# Side-chain swaps in a minibinder against BadR

The target was the transcriptional activatory protein BadR from Pseudovibrio.

Target sequence: MTSQEVLMDPETTDDKSRVRLWLRLLRASRAIEGELRERLRTTFNVTLPRFDVMAALYREPDGMLMSQLSKYLMVSNGNVTGLIDRLTTDGLVQRTLRDGDRRTSVVLLTEAGRENFEIMAASHRAWVNELLSHFTTKESEVLAETLKVFASDWEGEAR

Starting binder sequence: MSKKEKLYKELRKEYRKDEKEALKEYEEELAKGGVQDAIAAALFRRYEKIEDAYLDALEKIEEQ

In silico complex, binder last:
């Protein structure tokens, strides 16, 4: 089949089933994201911005400068200061001097902050499993791989 | 090339670089599993903010 023949084929260009698939995927992803956000709020009293700060610091055991956090999270310096102050008051983060450098101050998770984040992450995983429990593990693996390969084909670096 | 076209090209180049770095971080954490699943979710939200900033910058160029 040539490119010209494919472009003129109604089953290729007028298939309503692919549009329905797209809209079902969109609705499902919105519903899952909304439910996870609400469960973080009700179970842990944590907003997504505070959760995301903790996730960033969890990846950086040596800490991050306030300016690095602001740039990385794409949040204003004033807003990130407020998030850090709240987390510090809660005992979840602290400011400290970088080893051997008296002039450089970084923000990092306290031990309590690290433990708290690990509990939240375990709950997050459990919630995803519950929300998607209609799929077997094998079905989930196949679907996730299919979507990963598909997205890579048209969002790839060559485009 | 017009000034506006040059701005679009520069903006797109920076966006593609930022996008690639953000998606790489996301995929790396997703592959680790465990606690990193929740971290991957947070990294995906960061990737979405990069796209939002790009779209906002496009609108500003259009207003010129």
């Amino acid at each position: 089949m040539t490119s010209q023949e494919v472009l003129m084929d109604p089953e290729t260009t007028d298939d309503k089933s692919r549009v329905r698939l797209w809209l079902r995927l969109l609705r499902a992803s919105r519903a899952i994201e909304g439910e996870l956000r609400e469960r973080l709020r009700t179970t842990f009293n944590v907003t997504l911005p505070r959760f995301d700060v903790m996730a960033a610091l969890y990846r950086e055991p040596d800490g991050m400068l306030m300016s690095q956090l602001s740039k990385y999270l794409m949040v204003s310096n004033g807003n990130v200061t407020g998030l850090i102050d709240r987390l510090t008051t809660d005992g979840l983060v602290q400011r400290t001097l970088r080893d051997g450098d008296r002039r450089t101050s970084v923000v990092l998770l306290t031990e309590a902050g690290r433990e708290n984040f690990e509990i939240m992450a375990a709950s997050h995983r459990a919630w995803v499993n519950e929300l998607l429990s209609h799929f077997t593990t094998k079905e989930s693996e196949v679907l996730a791989e299919t979507l990963k390969v598909f997205a890579s084909d048209w969002e790839g670096e060559a485009r | 090339m017009s000034k506006k076209e040059k701005l679009y090209k520069e903006l797109r180049k920076e966006y593609r670089k930022d996008e690639k770095e953000a998606l790489k971080e996301y995929e790396e954490e997703l592959a680790k599993g465990g606690v990193q699943d929740a971290i991957a979710a947070a990294l995906f939200r960061r990737y979405e903010k990069i796209e939002d900033a790009y779209l906002d910058a496009l609108e500003k160029i259009e207003e010129q």

Every structure and binding outcome here came from computation rather than experiment.

## Variant 1: K20D, E29A, I39K

Swapping in K20D, E29A and I39K was predicted to destabilize the complex severely. Binder K20, in the first helix, had made no lasting contact, but E29 had formed a salt bridge with target R59, and I39, in the second helix, had rested against target Y58, R59 and F117. The variant found no reliable binding mode. Losing the bridge or placing a positive charge beside R59 could each explain that.

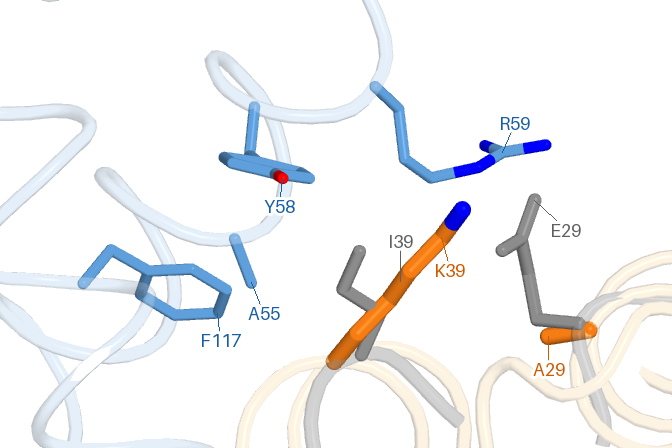
I39K and E29A overlaid on the earlier pose near target A55, Y58, R59 and F117, with old side chains gray, new ones orange and target residues blue. Throughout, dashed lines are the polar contacts of just the one model drawn; some don't hold up in repeat predictions, and the text doesn't count them.

## Variant 2: I50A

I50A came out behind the starting design in the prediction. Both side chains at this second-helix position touched M74, in a target loop. Alanine presumably covered less of the methionine, although the contacts showed no clear loss.

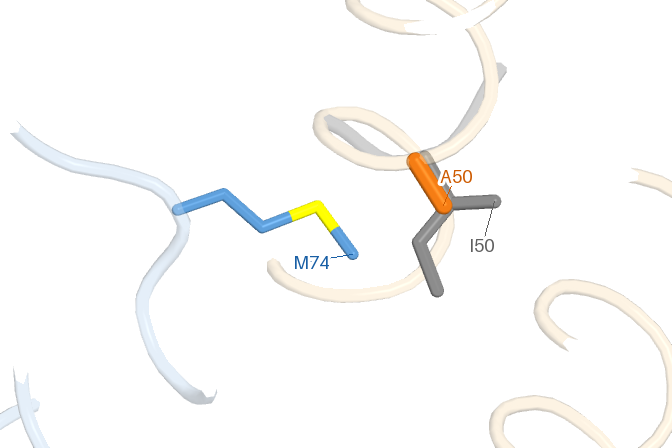
I50A beside target M74.

## Variant 3: L43D

With L43D, predicted stability stayed about level, and the parent sequence was retained. The binder's leucine had lain against target Y72; aspartate hydrogen-bonded to that tyrosine and formed a salt bridge with target R59. Binder I39 gained target A55 but lost R59, and binder E25 lost its hydrogen bond to Y72, so gains and losses may have cancelled.

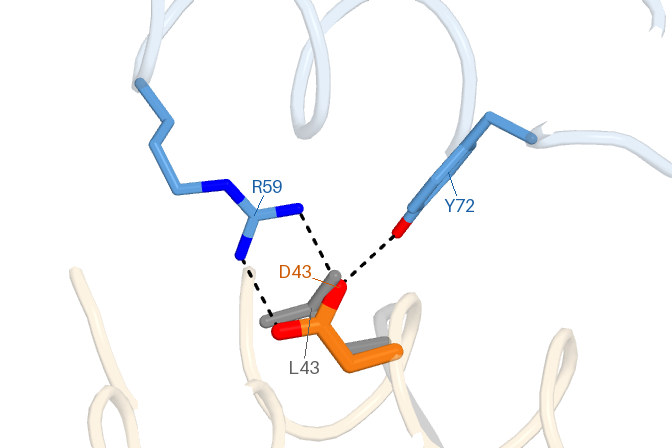
L43D with target R59 and Y72.

## Variant 4: I39V, K49R

Together, I39V and K49R were predicted to stabilize the complex, and this variant became the parent sequence. The smaller valine kept target R59 and F117 while letting go of Y58. Arginine preserved the lysine's hydrogen bond to the target L73 backbone and its contact with M74, and added packing against L73 and a salt bridge to target D52. Binder R16 also reached the target's terminal R159. The new bridge was a plausible source of the gain, but neither swap was tested alone.

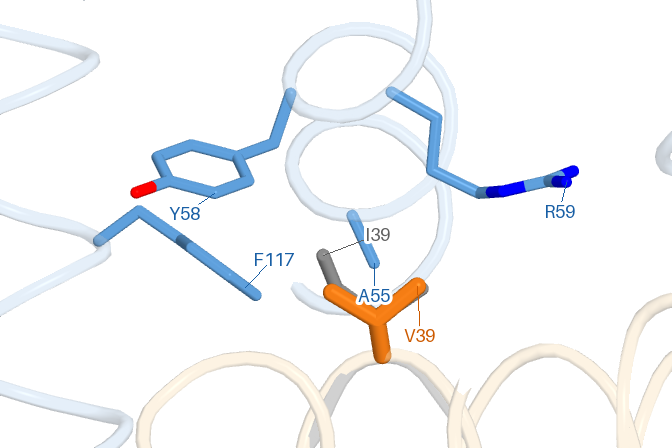
I39V among target A55, Y58, R59 and F117.

## Variant 5: E29D, A53V

The E29D and A53V pair fell far behind in the prediction, with no dependable pose. Binder E29 had both leaned on target R59 and paired with its charge, whereas A53 only grazed target M74. Aspartate is a methylene shorter than glutamate and may have reached R59 poorly, though the valine could also have contributed.

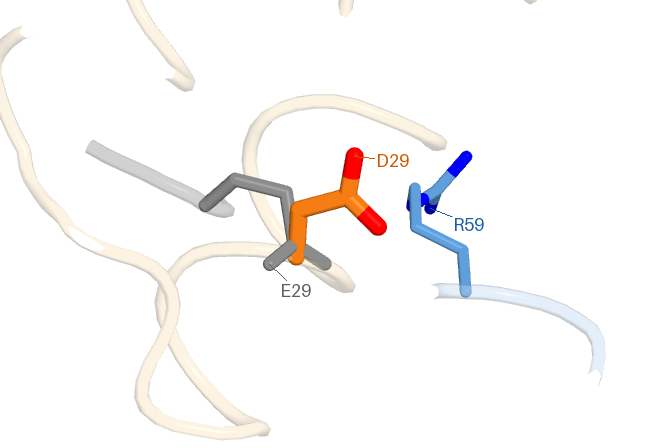
E29D overlaid on the earlier pose beside target R59.

## Variant 6: A38L, L43F

A38L with L43F was predicted to destabilize the complex greatly. In the parent sequence, A38 sat against target F51 and A121, and L43 against target R59 and Y72. Both swaps added bulk to the second helix's binding face, and no convincing arrangement emerged. Crowding at either site was a possible cause.

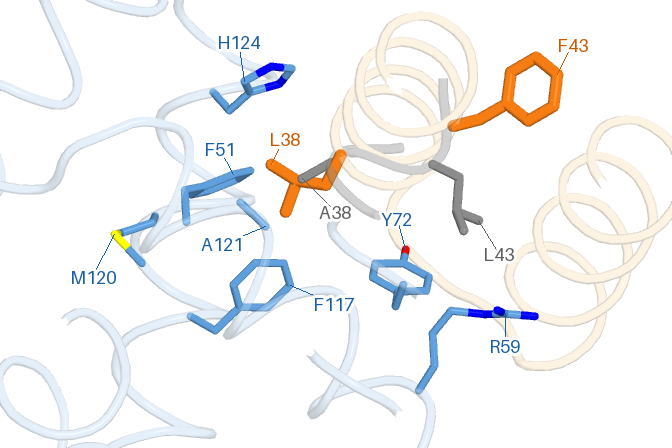
A38L and L43F overlaid on the earlier pose near target F51, R59, Y72, A121 and H124.

## Variant 7: D37R, E51D

Combining D37R and E51D put the binder far behind in the prediction. Binder D37 had brushed target R125, and the arginine found no stable partner; binder position 51 stayed off the interface with either acid. Binder A38 lost target F51, and R16 lost target R159. Repulsion from R125 may have mattered, since little direct contact was given up at the swapped sites.

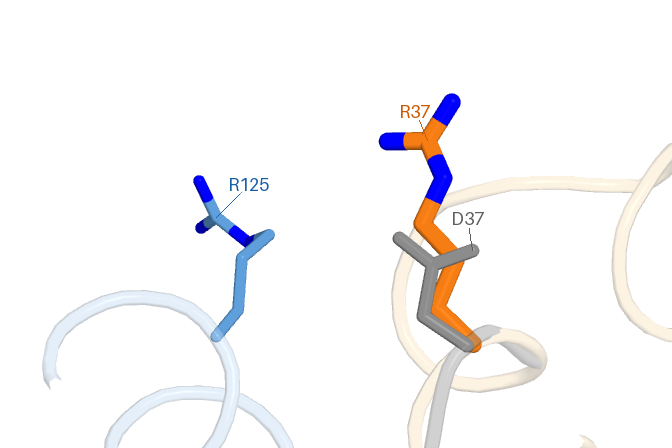
D37R near target R125.

## Variant 8: A38L, I50K, A53V

A38L, I50K and A53V left predicted stability essentially unchanged and were not kept. Leucine extended the alanine's contacts with target F51 and A121 to F117, M120 and H124. K50 still lay against target M74, and V53 only skimmed it. Elsewhere, binder A42 traded target D52 for F51, and E29 stopped packing against target R59. That A38L and A53V were tolerated here cast suspicion on their earlier companions, L43F and E29D.

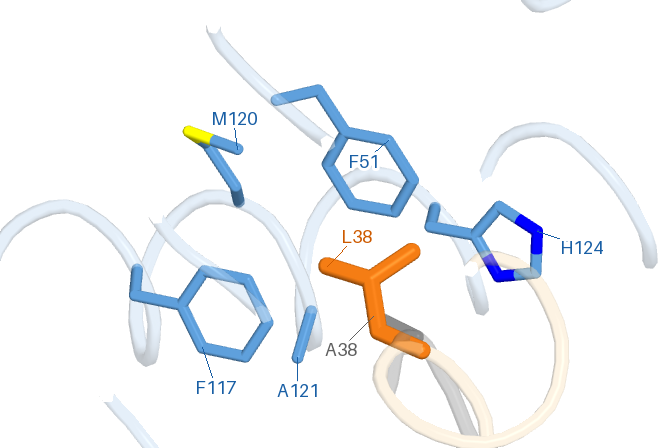
A38L among target F51, F117, M120, A121 and H124.

## Variant 9: R45Y

On its own, R45Y was predicted to destabilize the complex sharply. Binder R45, midway along the second helix, had packed against target L48 and formed salt bridges with target E33 and D52. With tyrosine, the binder had no well-defined placement. This acidic patch seemed to need a long, flexible, positive side chain, which a neutral ring could not imitate.

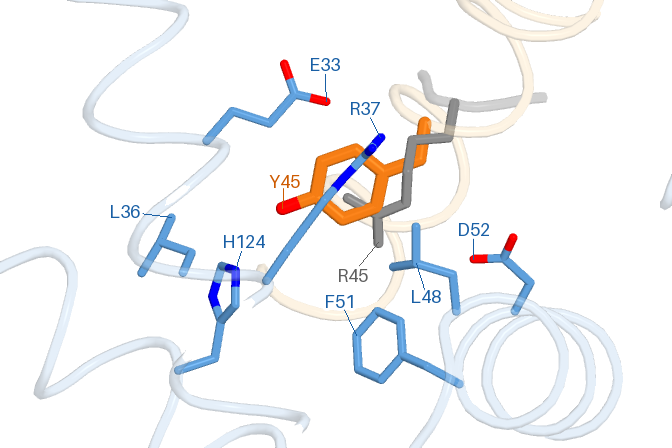
R45Y with surrounding target residues, including E33, L48, F51 and D52.

## Variant 10: L43D

Made in the parent sequence carrying V39 and R49, L43D came out ahead in the prediction and was kept. Aspartate again replaced leucine's packing with a salt bridge to target R59 and hydrogen bonds to target Y72. This time binder A42 and R49 also gained hydrogen bonds to Y72, although R46 lost its own. A swap that had been neutral before now helped, perhaps because its changed neighbors allowed a fuller polar network.

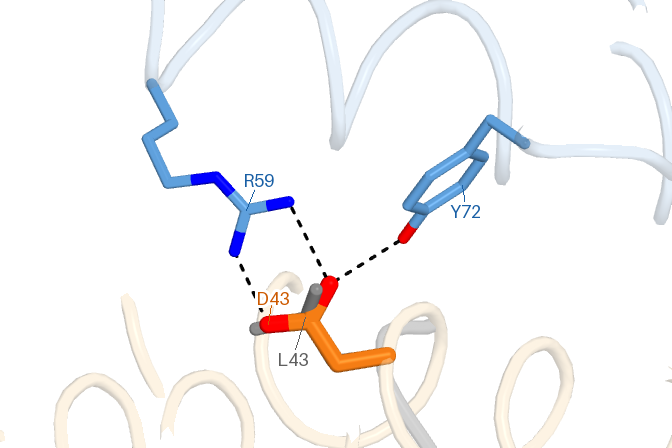
L43D between target R59 and Y72.

## Variant 11: E25F, R46Y, L55Y

E25F, R46Y and L55Y were jointly predicted to stabilize the complex, and all were carried forward. On the first helix, F25 packed against target R59, which the glutamate had hardly reached; aromatic rings often suit arginine's flat guanidinium group. Y46 took over the old arginine's contact with target Y72, while binder position 55 remained away from the target. Binder D18 gained a salt bridge to target K71, and V39 regained Y58. E29 lost its bridge to R59, so that interaction appeared dispensable here.

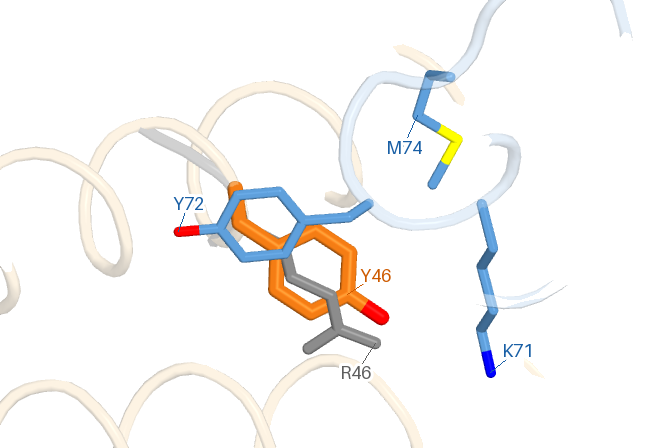
R46Y near target K71, Y72 and M74.

## Variant 12: L23M, V39L, R45H

L23M, V39L and R45H together came out far behind in the prediction. Methionine gave up the leucine's faint contact with target E155. L39 kept target A55, Y58 and F117 but lost R59, and binder F25 and E29 no longer packed against that arginine either. H45 still touched target L48, but offered D52 a hydrogen bond in place of a salt bridge. Disturbed packing around R59 and the lost charge were both plausible causes.

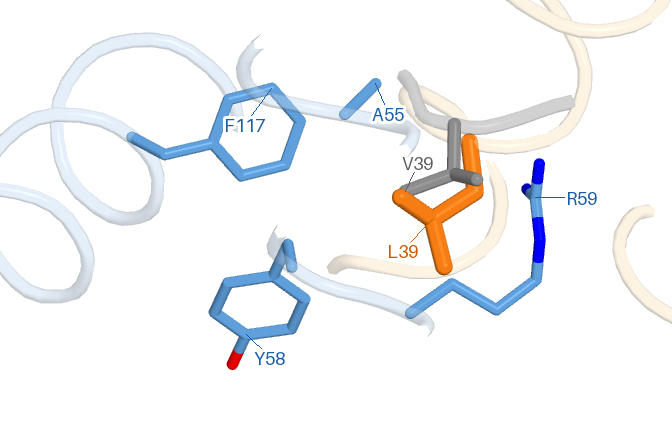
V39L among target A55, Y58, R59 and F117.

## Variant 13: E21G, V39K

A large predicted destabilization followed E21G and V39K, and no trustworthy pose remained. Binder E21 had been only marginally in touch with target K71, whereas V39 had nestled among target A55, Y58, R59 and F117. As in variant 1, lysine probably suited this mostly nonpolar site poorly, but glycine could also have loosened the first helix.

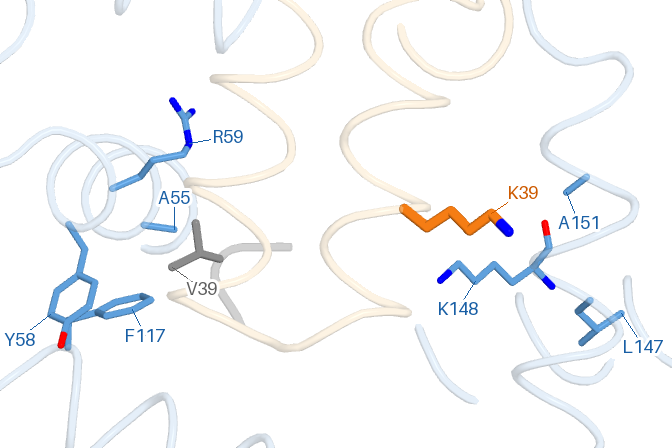
V39K overlaid on the earlier pose, with target residues including A55, Y58, R59 and F117.

## Variant 14: D37A, R45M

D37A plus R45M was predicted to destabilize the complex heavily. The swaps removed the salt bridges from binder D37 to target R125 and from binder R45 to target D52, and the binder could no longer be placed with confidence. Methionine has length and flexibility but no charge, so the result fitted a need for a cation at position 45, without isolating it.

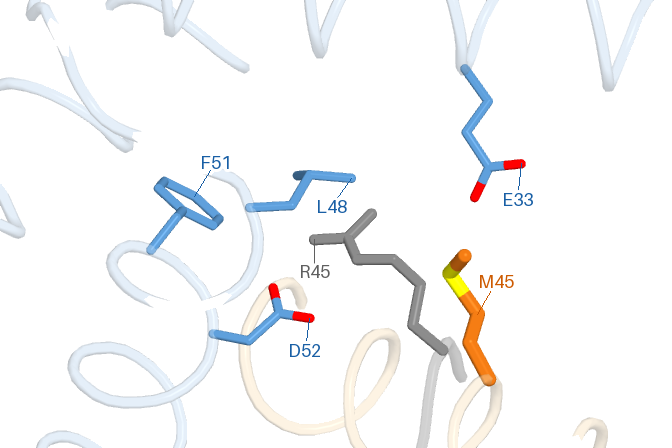
R45M overlaid on the earlier pose near target E33, L48, F51 and D52.

## Variant 15: E19R, I50A

The variant with E19R and I50A moved ahead in the prediction and became the parent sequence. Binder E19 had lacked a regular partner, and arginine just reached target E155. Alanine left only a light touch on target M74, and binder A38 lost target F51. These contacts hardly explained a gain. Since I50A alone had hurt in the starting design, attraction between R19 and the target's acidic tail was a reasonable guess, though the background had changed too.

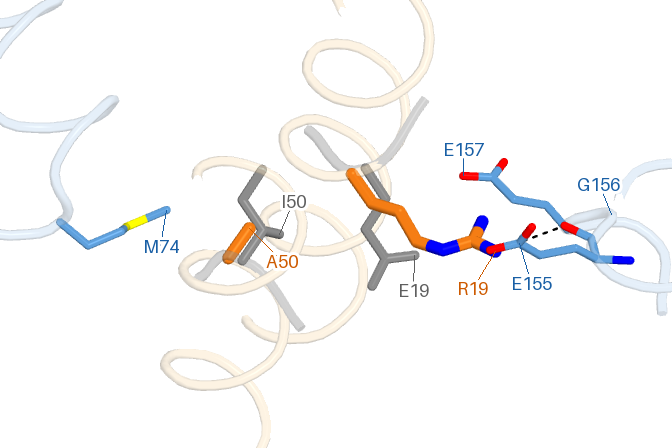
E19R and I50A with target M74, E155, G156 and E157.

## Variant 16: L23N, Y46F

L23N with Y46F was predicted to destabilize the complex. Asparagine lost the leucine's glancing contact with target E155, while phenylalanine lay against target K71 and Y72 just as tyrosine had. Binder V39 slipped off target Y58, though small gains appeared elsewhere. The contacts did not reveal whether the missing hydroxyl or the polar residue in the first helix was responsible.

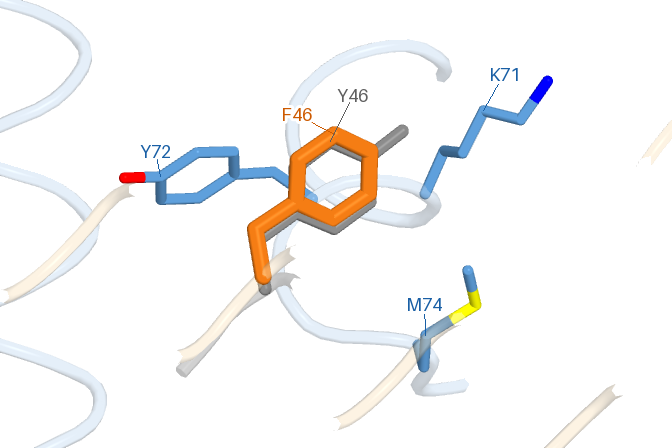
Y46F beside target K71, Y72 and M74.

## Variant 17: R16S, R19E

R16S and R19E left the binder far behind in the prediction. Position 16 had no persistent target contact before or after, and glutamate at 19 lost the arginine's slight contact with target E155. Binder V39 again lost target Y58, while A38 picked up F51 and H124. Such modest shifts did not account for the size of the drop; making the first helix more negative near the target's acidic tail may have.

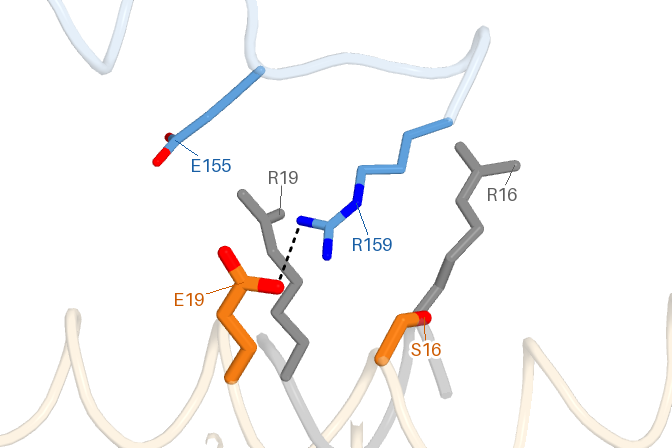
R19E and R16S near target E155 and R159, with the old binder overlaid on the new pose.

## Variant 18: A42Y

The single swap A42Y was predicted to destabilize the complex markedly. Binder A42 had sat against target D52, with a backbone hydrogen bond to target Y72. Tyrosine reached further, to target A55 and A56, but that bond disappeared, as did binder D43's hydrogen bonds to Y72 and V39's contact with A55. Binder E21 engaged Y72 instead. The ring apparently disrupted a close fit that alanine had allowed.

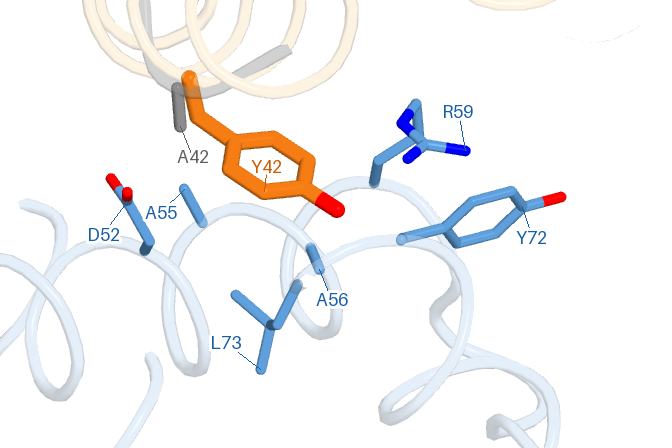
A42Y among target D52, A55, A56, R59, Y72 and L73.

## The resulting design

Variant 15 was the best overall, far ahead of the start in the prediction and with a confidently modelled interface. It carried E19R, E25F, I39V, L43D, R46Y, K49R, I50A and L55Y.

Final binder sequence: MSKKEKLYKELRKEYRKDRKEALKFYEEELAKGGVQDAVAAADFRYYERAEDAYYDALEKIEEQ

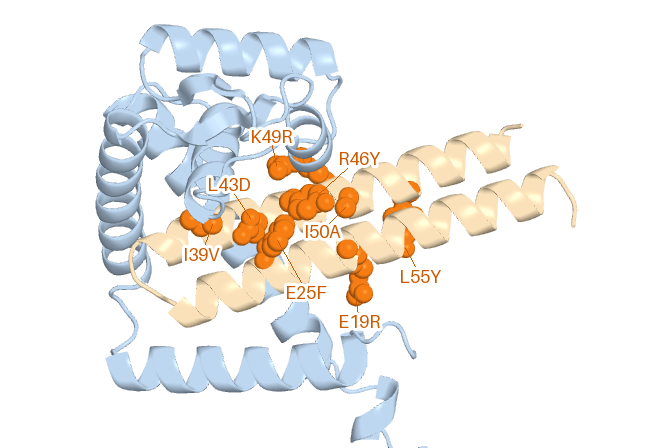
The whole final complex, with the target pale blue, the binder pale orange and side chains that differ from the start as orange spheres.

## What BadR wants from a binder

The predictions favored an interface carried by the binder's second helix. Compact nonpolar residues at 35, 38 and 39 covered the target surface formed by A55, Y58, F117 and A121, although leucine was tolerated at 38 in one combination. Alanine at 42 left room for aspartate at 43 to engage target R59 and Y72. Arginines at 45 and 49 paired with target D52, and tyrosine at 46 lay against K71 and Y72.

On the first helix, the favored design placed F25 and E29 against target R59, D18 against K71, and R19 near the acidic tail. Support for these was less direct, since none was swapped alone.

The clearest changes to avoid were tyrosine at 42 or 45, and every replacement of R45 was in a variant predicted to bind far worse. Lysine or leucine at 39, phenylalanine at 43, and loss of D37 or E29 were also suspect, though each came with other swaps. Background mattered throughout: L43D was predicted to help only after other positions had changed.